Fitting an antibody to a DUF961 domain protein

How can a binder cover exposed hydrophobic side chains while satisfying the charges and backbone groups between them? That is the problem posed by this site on a DUF961 domain-containing protein from Bacilli, where strands and loops mix leucines and a phenylalanine with acidic residues and an arginine.

Target sequence: MKYKLNLNNLLSTATEPTTKFIYENGEKTEKISGYAYRLLDLEFGEPVIVVLPKLKEIPVSTYVNVVNAIGTPYKNQNGAVLMSIKADDIRKAN

Starting antibody Fv: VH: EVQLVQSGAEVKKPGASVKVSCKASGYSFTGHFIHWVRQAPGQGLEWIGGIYPSVDVTVYRRKFQGRVTMTADTSTSTVYMELSSLRSEDTAVYYCARLETLDGEYVWGQGTLVTVSS VL: DVQVTQSPSSLSASVGDRVTITCRSSQSSPSRIRPSTLSWYLHKPGKAPQLLIYEASNRASGVPDRFSGSGSGTDFTLTISSLQPEDFATYYCMQPHRGDRTFGQGTKVEIK

All structures and outcomes here come from computer prediction, not from experiment. HC and LC mark the binder's heavy and light chains, each numbered sequentially. Every design is made from, and compared with, the best so far, called the reference.

Q: What happens with HC Asp103 to Thr in CDR-H3 and LC Arg32 to Glu in CDR-L1?

A: The design ranks far lower and is dropped. In the reference, LC Arg32 forms salt bridges with target Asp41 and Glu43, while HC Asp103 only grazes the target. Repulsion between acids is a plausible cause, but the variant cannot be placed reliably and neither edit is tested alone.

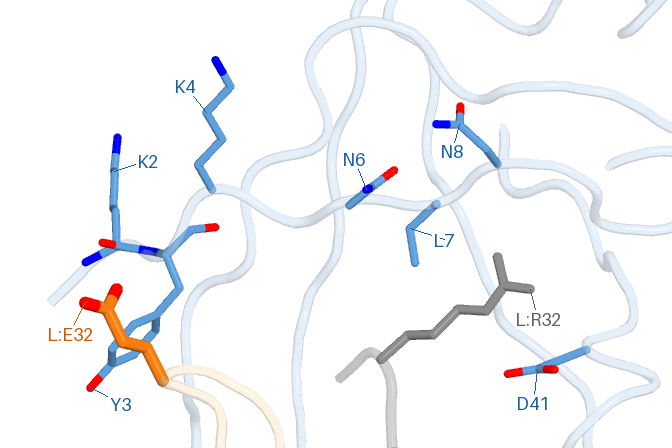
LC Arg32 to Glu, overlaid on the reference pose, with the old side chain gray, the new one orange and target residues, including Leu7, Asn8 and Asp41, blue. The close-ups each come from a single predicted structure, whose polar contacts are dashed; the text goes by what most predictions agree on, which may be fewer bonds.

Q: How about HC Ser54 to Phe in CDR-H2 with LC His97 to Arg in CDR-L3?

A: This pair is expected to reduce affinity, so the reference stays. HC Phe54 brushes target Val60 and Ser61, where serine has no stable partner. LC Arg97 gives up histidine's faint contact with target Glu43 and Phe44, and LC Pro96 also leaves that phenylalanine. These losses may outweigh gains elsewhere.

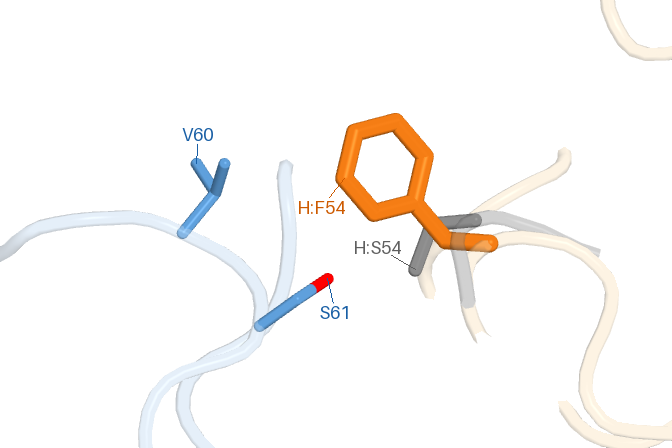
HC Ser54 to Phe near target Val60 and Ser61, with the old binder overlaid on the new pose.

Q: What follows from HC Val59 to Leu in CDR-H2 and LC Ser29 to Leu in CDR-L1?

A: The design ranks higher and becomes the reference. HC Leu59 keeps a light touch on target Leu42 and now reaches Gly45, while LC residue 29 skims target Phe44 before and after. Such marginal contacts do not explain the gain.

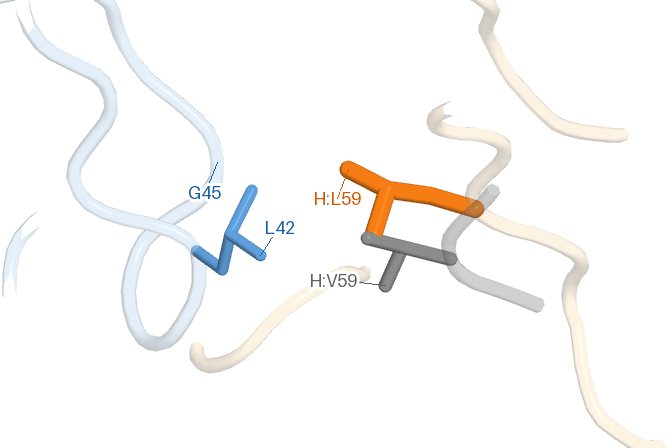
HC Val59 to Leu beside target Leu42 and Gly45.

Q: What about LC Arg32 to Gln, with LC Pro96 to Asn in CDR-L3?

A: Together they are expected to enhance affinity, and both are kept. LC Gln32 trades the salt bridges for a hydrogen bond to target Asp41 and still rests on Leu7. LC Asn96 retains the packing on target Phe44 and adds a hydrogen bond to its backbone, which proline cannot donate. LC Arg98 also gains a salt bridge with target Glu43. Either edit could be responsible.

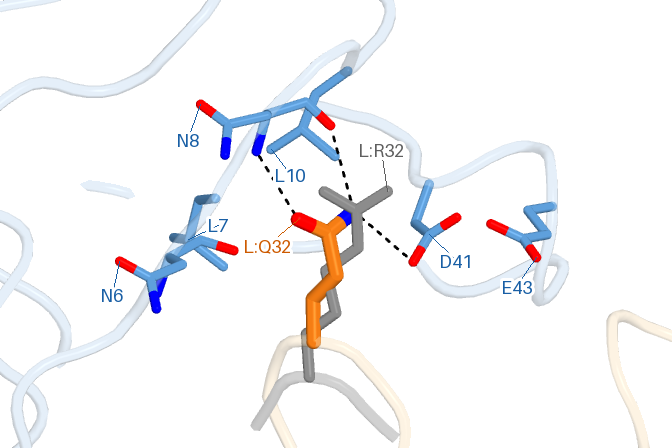
LC Arg32 to Gln among target Leu7, Asn8, Asp41 and Glu43.

Q: How does HC Phe33 to Leu in CDR-H1 fare?

A: It ranks far lower, and phenylalanine stays. The ring spans target Leu40, Gly45, Glu46 and Pro47, whereas leucine reaches only the glycine. This patch seems to need a broad, flat side chain as well as a hydrophobic one.

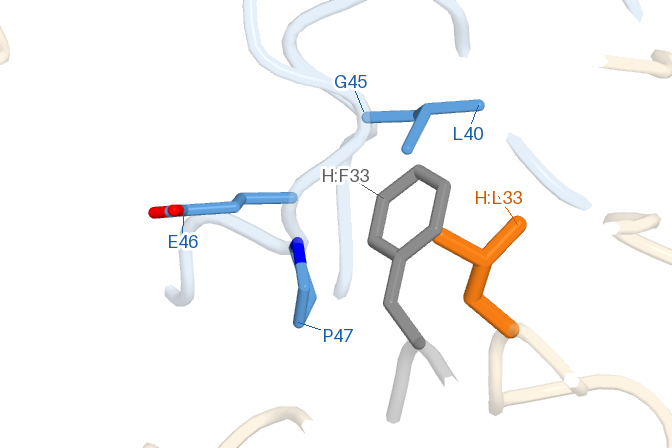
HC Phe33 to Leu with target Leu40, Gly45, Glu46 and Pro47.

Q: What happens with HC Gly31 to Arg in CDR-H1 and LC Asn96 to Leu?

A: Predicted affinity falls sharply, and neither is kept. HC Arg31 preserves a backbone hydrogen bond to target Arg38 but brings two positive charges together. LC Leu96 still lies against target Phe44 but loses the hydrogen bond. Both changes could contribute.

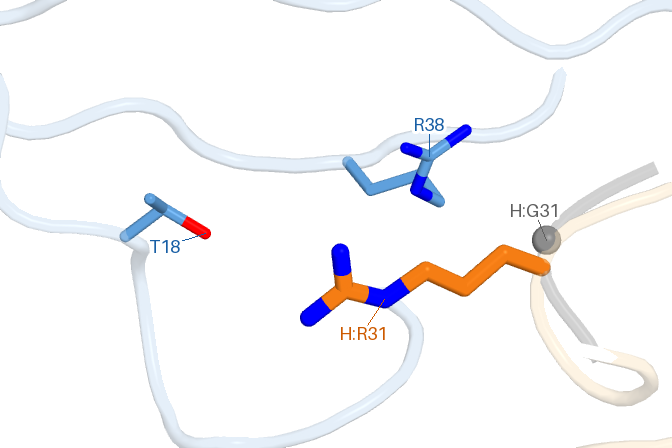
HC Gly31 to Arg near target Thr18 and Arg38.

Q: And HC Leu59 to Pro?

A: The design ranks lower, so leucine remains. Its light contacts with target Leu42 and Gly45 disappear. Proline may also strain the local backbone, since so little contact is lost.

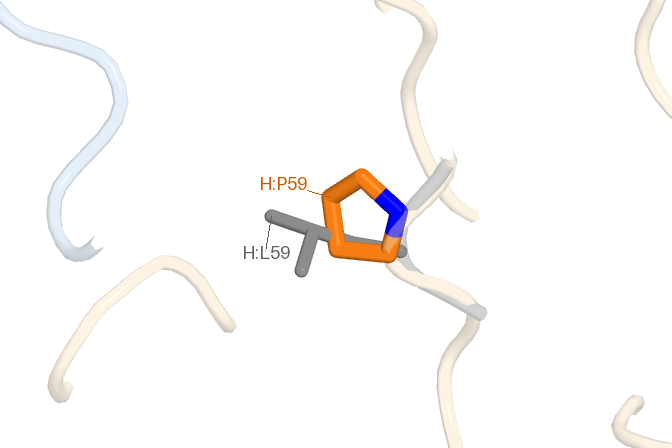
HC Leu59 to Pro, with the old binder overlaid on the new pose and no target residue near enough to draw.

Q: What does LC Ser61 to Arg in CDR-L2 do?

A: The ranking is essentially unchanged, and the reference stands. Arginine lies against target Asn78, which serine scarcely reaches, but this extra contact appears to add little.

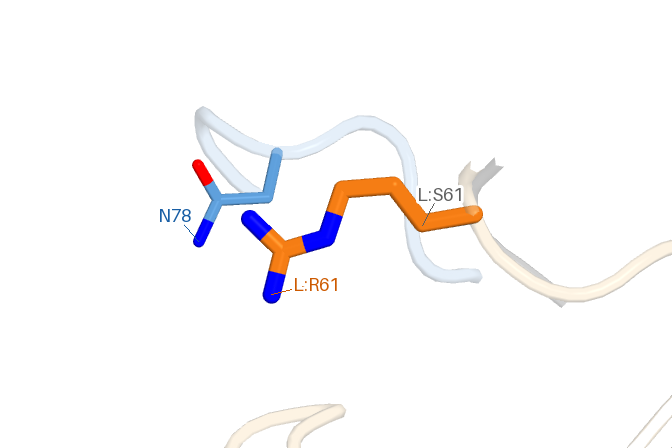
LC Ser61 to Arg beside target Asn78.

Q: How about LC Gln32 to Leu?

A: It ranks about level with the reference, which keeps glutamine. Leucine packs against target Leu7 and Asp41 but loses the hydrogen bonds to Asp41 and the Asn8 backbone. Those bonds seem dispensable, or packing makes up for them.

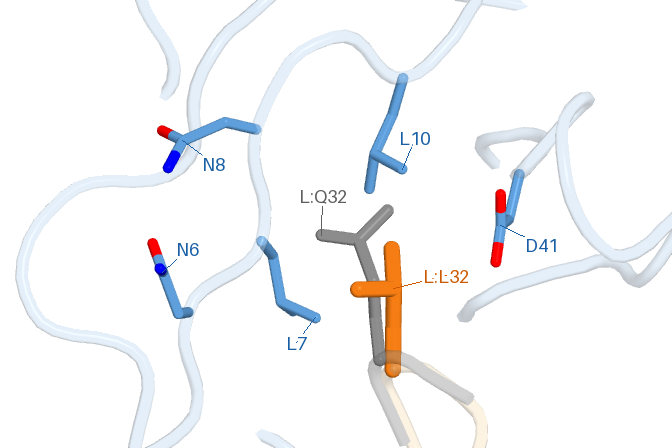
LC Gln32 to Leu among target Leu7, Asn8 and Asp41.

Q: What comes of LC Leu29 to Phe and LC Ile33 to Leu, both in CDR-L1?

A: The pair is expected to reduce affinity and is set aside. LC residue 29 still only skims target Phe44, while LC Leu33 adds target Leu5 and Ile85 to the existing contact with Val48. Other contacts come and go, with LC Ser31 losing its hydrogen bond to target Glu46. No clear cause emerges.

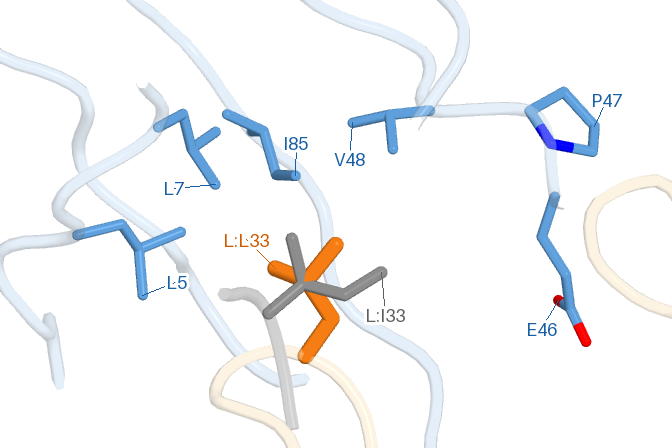
LC Ile33 to Leu near target Leu5, Val48 and Ile85.

Q: How does HC Leu59 to Tyr compare?

A: Predicted affinity is about the same, so leucine is retained. Tyrosine turns faint contacts into a hydrogen bond to the target Leu42 backbone and packing on Gly45, while LC Arg98 loses its packing on target Phe44. The changes may cancel.

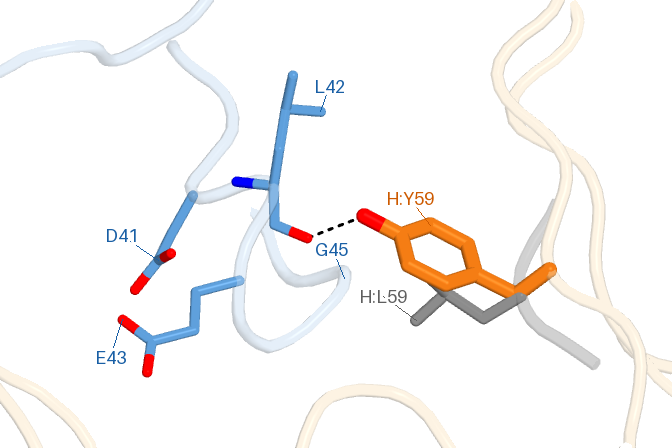
HC Leu59 to Tyr beside target Leu42 and Gly45.

Q: What about HC Val55 to Leu in CDR-H2 with HC Leu102 to Trp in CDR-H3?

A: This design ranks far lower and is discarded. HC Leu55 reaches target Leu11 as well as Thr13. HC Trp102 stays on target Pro47, bonds to its backbone and exchanges Ile49 for Met83. However, LC Ser31 and LC Gln32 lose contacts, suggesting that the added bulk unsettles the light chain's fit.

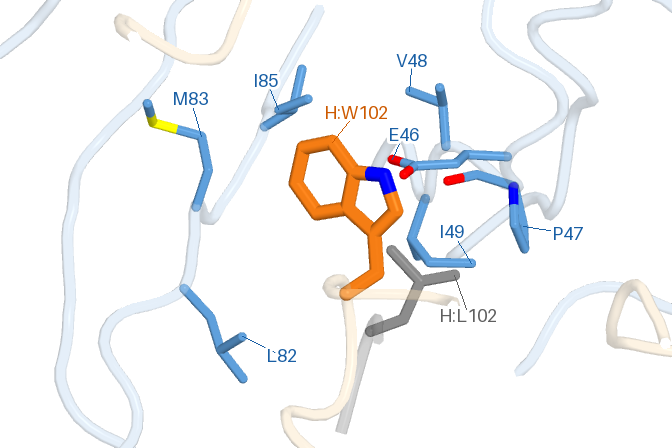
HC Leu102 to Trp with target Pro47, Ile49 and Met83.

Q: What does HC Gly31 to Glu do?

A: It is expected to enhance affinity and joins the reference. The backbone hydrogen bond to target Arg38 persists, and glutamate adds hydrogen bonds to target Thr13 and Thr15 and to the backbone of Ala14 and Thr15. A carboxylate suits such hydroxyl and amide donors, which probably explains the gain. HC Tyr52 also acquires a hydrogen bond to target Arg38.

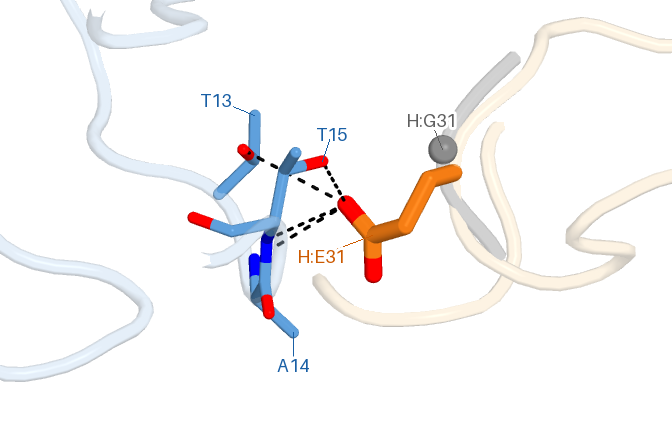
HC Gly31 to Glu near target Thr13, Ala14 and Thr15, with the old binder overlaid on the new pose.

Q: What follows from HC Phe33 to Asn, with LC Arg101 to Gly in CDR-L3?

A: The ranking drops steeply, and the reference holds. The edits remove the ring covering target Gly45 and Glu46 and the arginine that bonds to the target backbone at Phe44 and Gly45. Either loss could matter, but the variant's position is too uncertain to read new contacts.

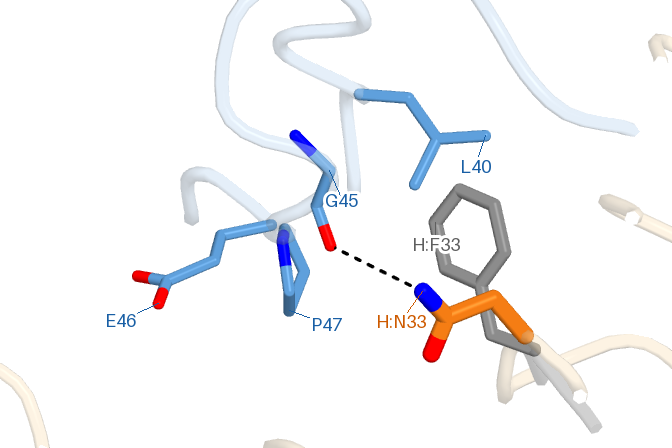
HC Phe33 to Asn with target Leu40, Gly45, Glu46 and Pro47.

Q: How does LC Ile33 to Phe fare?

A: It is expected to reduce affinity greatly and is not kept. Isoleucine sits against target Val48 and Ile85, whereas phenylalanine retains only Ile85. The binder shifts, and HC Glu31 loses some of its contact with target Thr15. The ring probably fits this hydrophobic patch poorly.

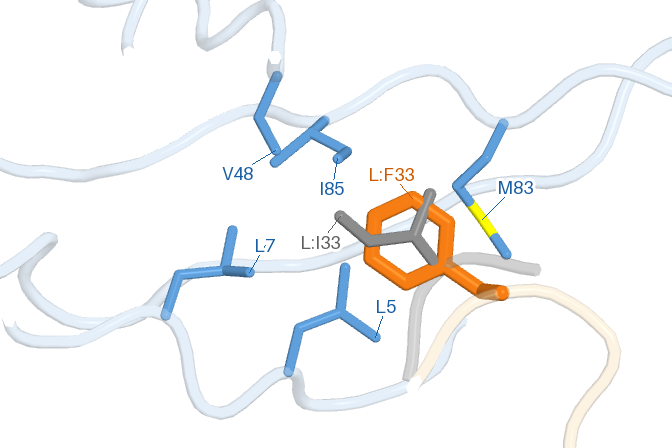
LC Ile33 to Phe near target Val48, Met83 and Ile85.

Q: What happens with HC Tyr52 to Asp in CDR-H2 and LC Arg34 to Ser in CDR-L1?

A: The design ranks far lower, leaving the reference unchanged. HC Tyr52 packs against target Thr13 and Leu40 and bonds to Arg38, while LC Arg34 pairs with target Glu46. No dependable pose emerges for the variant, so the loss of these interactions is only a likely explanation.

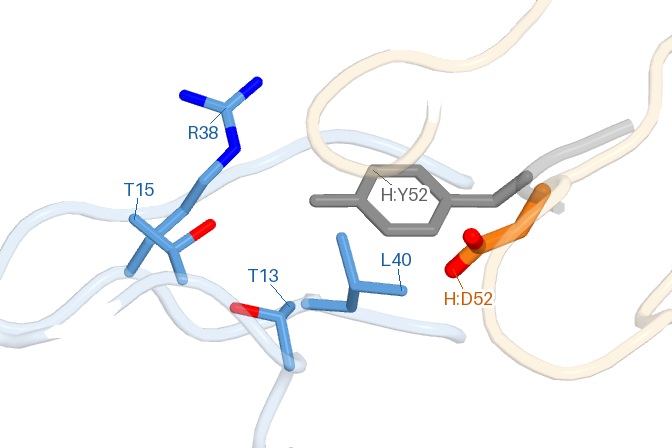
HC Tyr52 to Asp, overlaid on the reference pose, near target Thr13, Arg38 and Leu40.

Q: How about HC Phe33 to Thr with HC Ser54 to Tyr?

A: A large fall in affinity is predicted, and both edits are dropped. The variant has no trustworthy placement. HC Ser54 only brushes target Ala14, whereas HC Phe33 covers target Gly45 and Glu46. Losing that ring fits the earlier results, though the tyrosine may contribute.

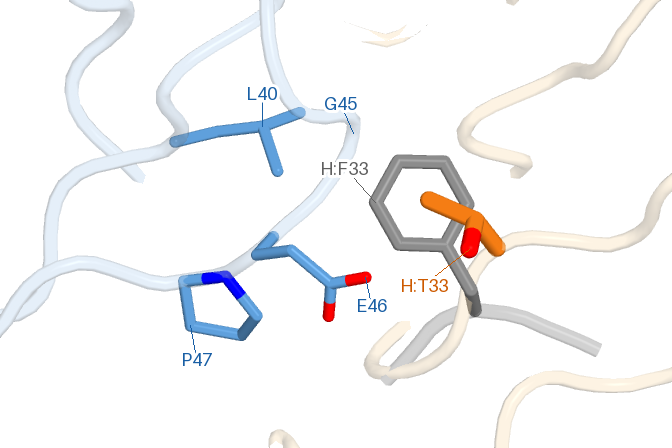
HC Phe33 to Thr with target Leu40, Gly45, Glu46 and Pro47.

The best design overall carries HC Gly31 to Glu, HC Val59 to Leu, LC Ser29 to Leu, LC Arg32 to Gln and LC Pro96 to Asn. It ranks far higher than the start, and its interface is predicted with confidence.

Final sequence: VH: EVQLVQSGAEVKKPGASVKVSCKASGYSFTEHFIHWVRQAPGQGLEWIGGIYPSVDVTLYRRKFQGRVTMTADTSTSTVYMELSSLRSEDTAVYYCARLETLDGEYVWGQGTLVTVSS VL: DVQVTQSPSSLSASVGDRVTITCRSSQSLPSQIRPSTLSWYLHKPGKAPQLLIYEASNRASGVPDRFSGSGSGTDFTLTISSLQPEDFATYYCMQNHRGDRTFGQGTKVEIK

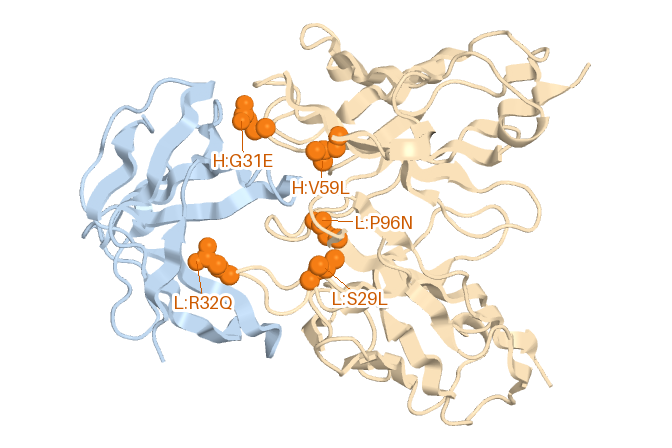
The whole final complex, with the target pale blue, the binder pale orange and side chains that differ from the start as orange spheres.

For this target, the predictions most clearly favor an aromatic ring at HC 33 over target Gly45 and Glu46, a carboxylate at HC 31 facing target Thr13 to Thr15, and isoleucine at LC 33 against target Val48 and Ile85. Paired edits suggest keeping LC Asn96 and LC Arg101 as hydrogen-bond partners for the target backbone around Phe44, LC Arg34 opposite target Glu46, HC Tyr52 on target Leu40, and a moderately sized hydrophobic residue at HC 102.

There is more freedom at LC 32, which accepts glutamine or leucine, and HC 59, which accepts leucine or tyrosine. The predictions disfavor shrinking HC Phe33, placing phenylalanine at LC 33 or proline at HC 59 and, less certainly, bringing like charges close to target Arg38 or Asp41.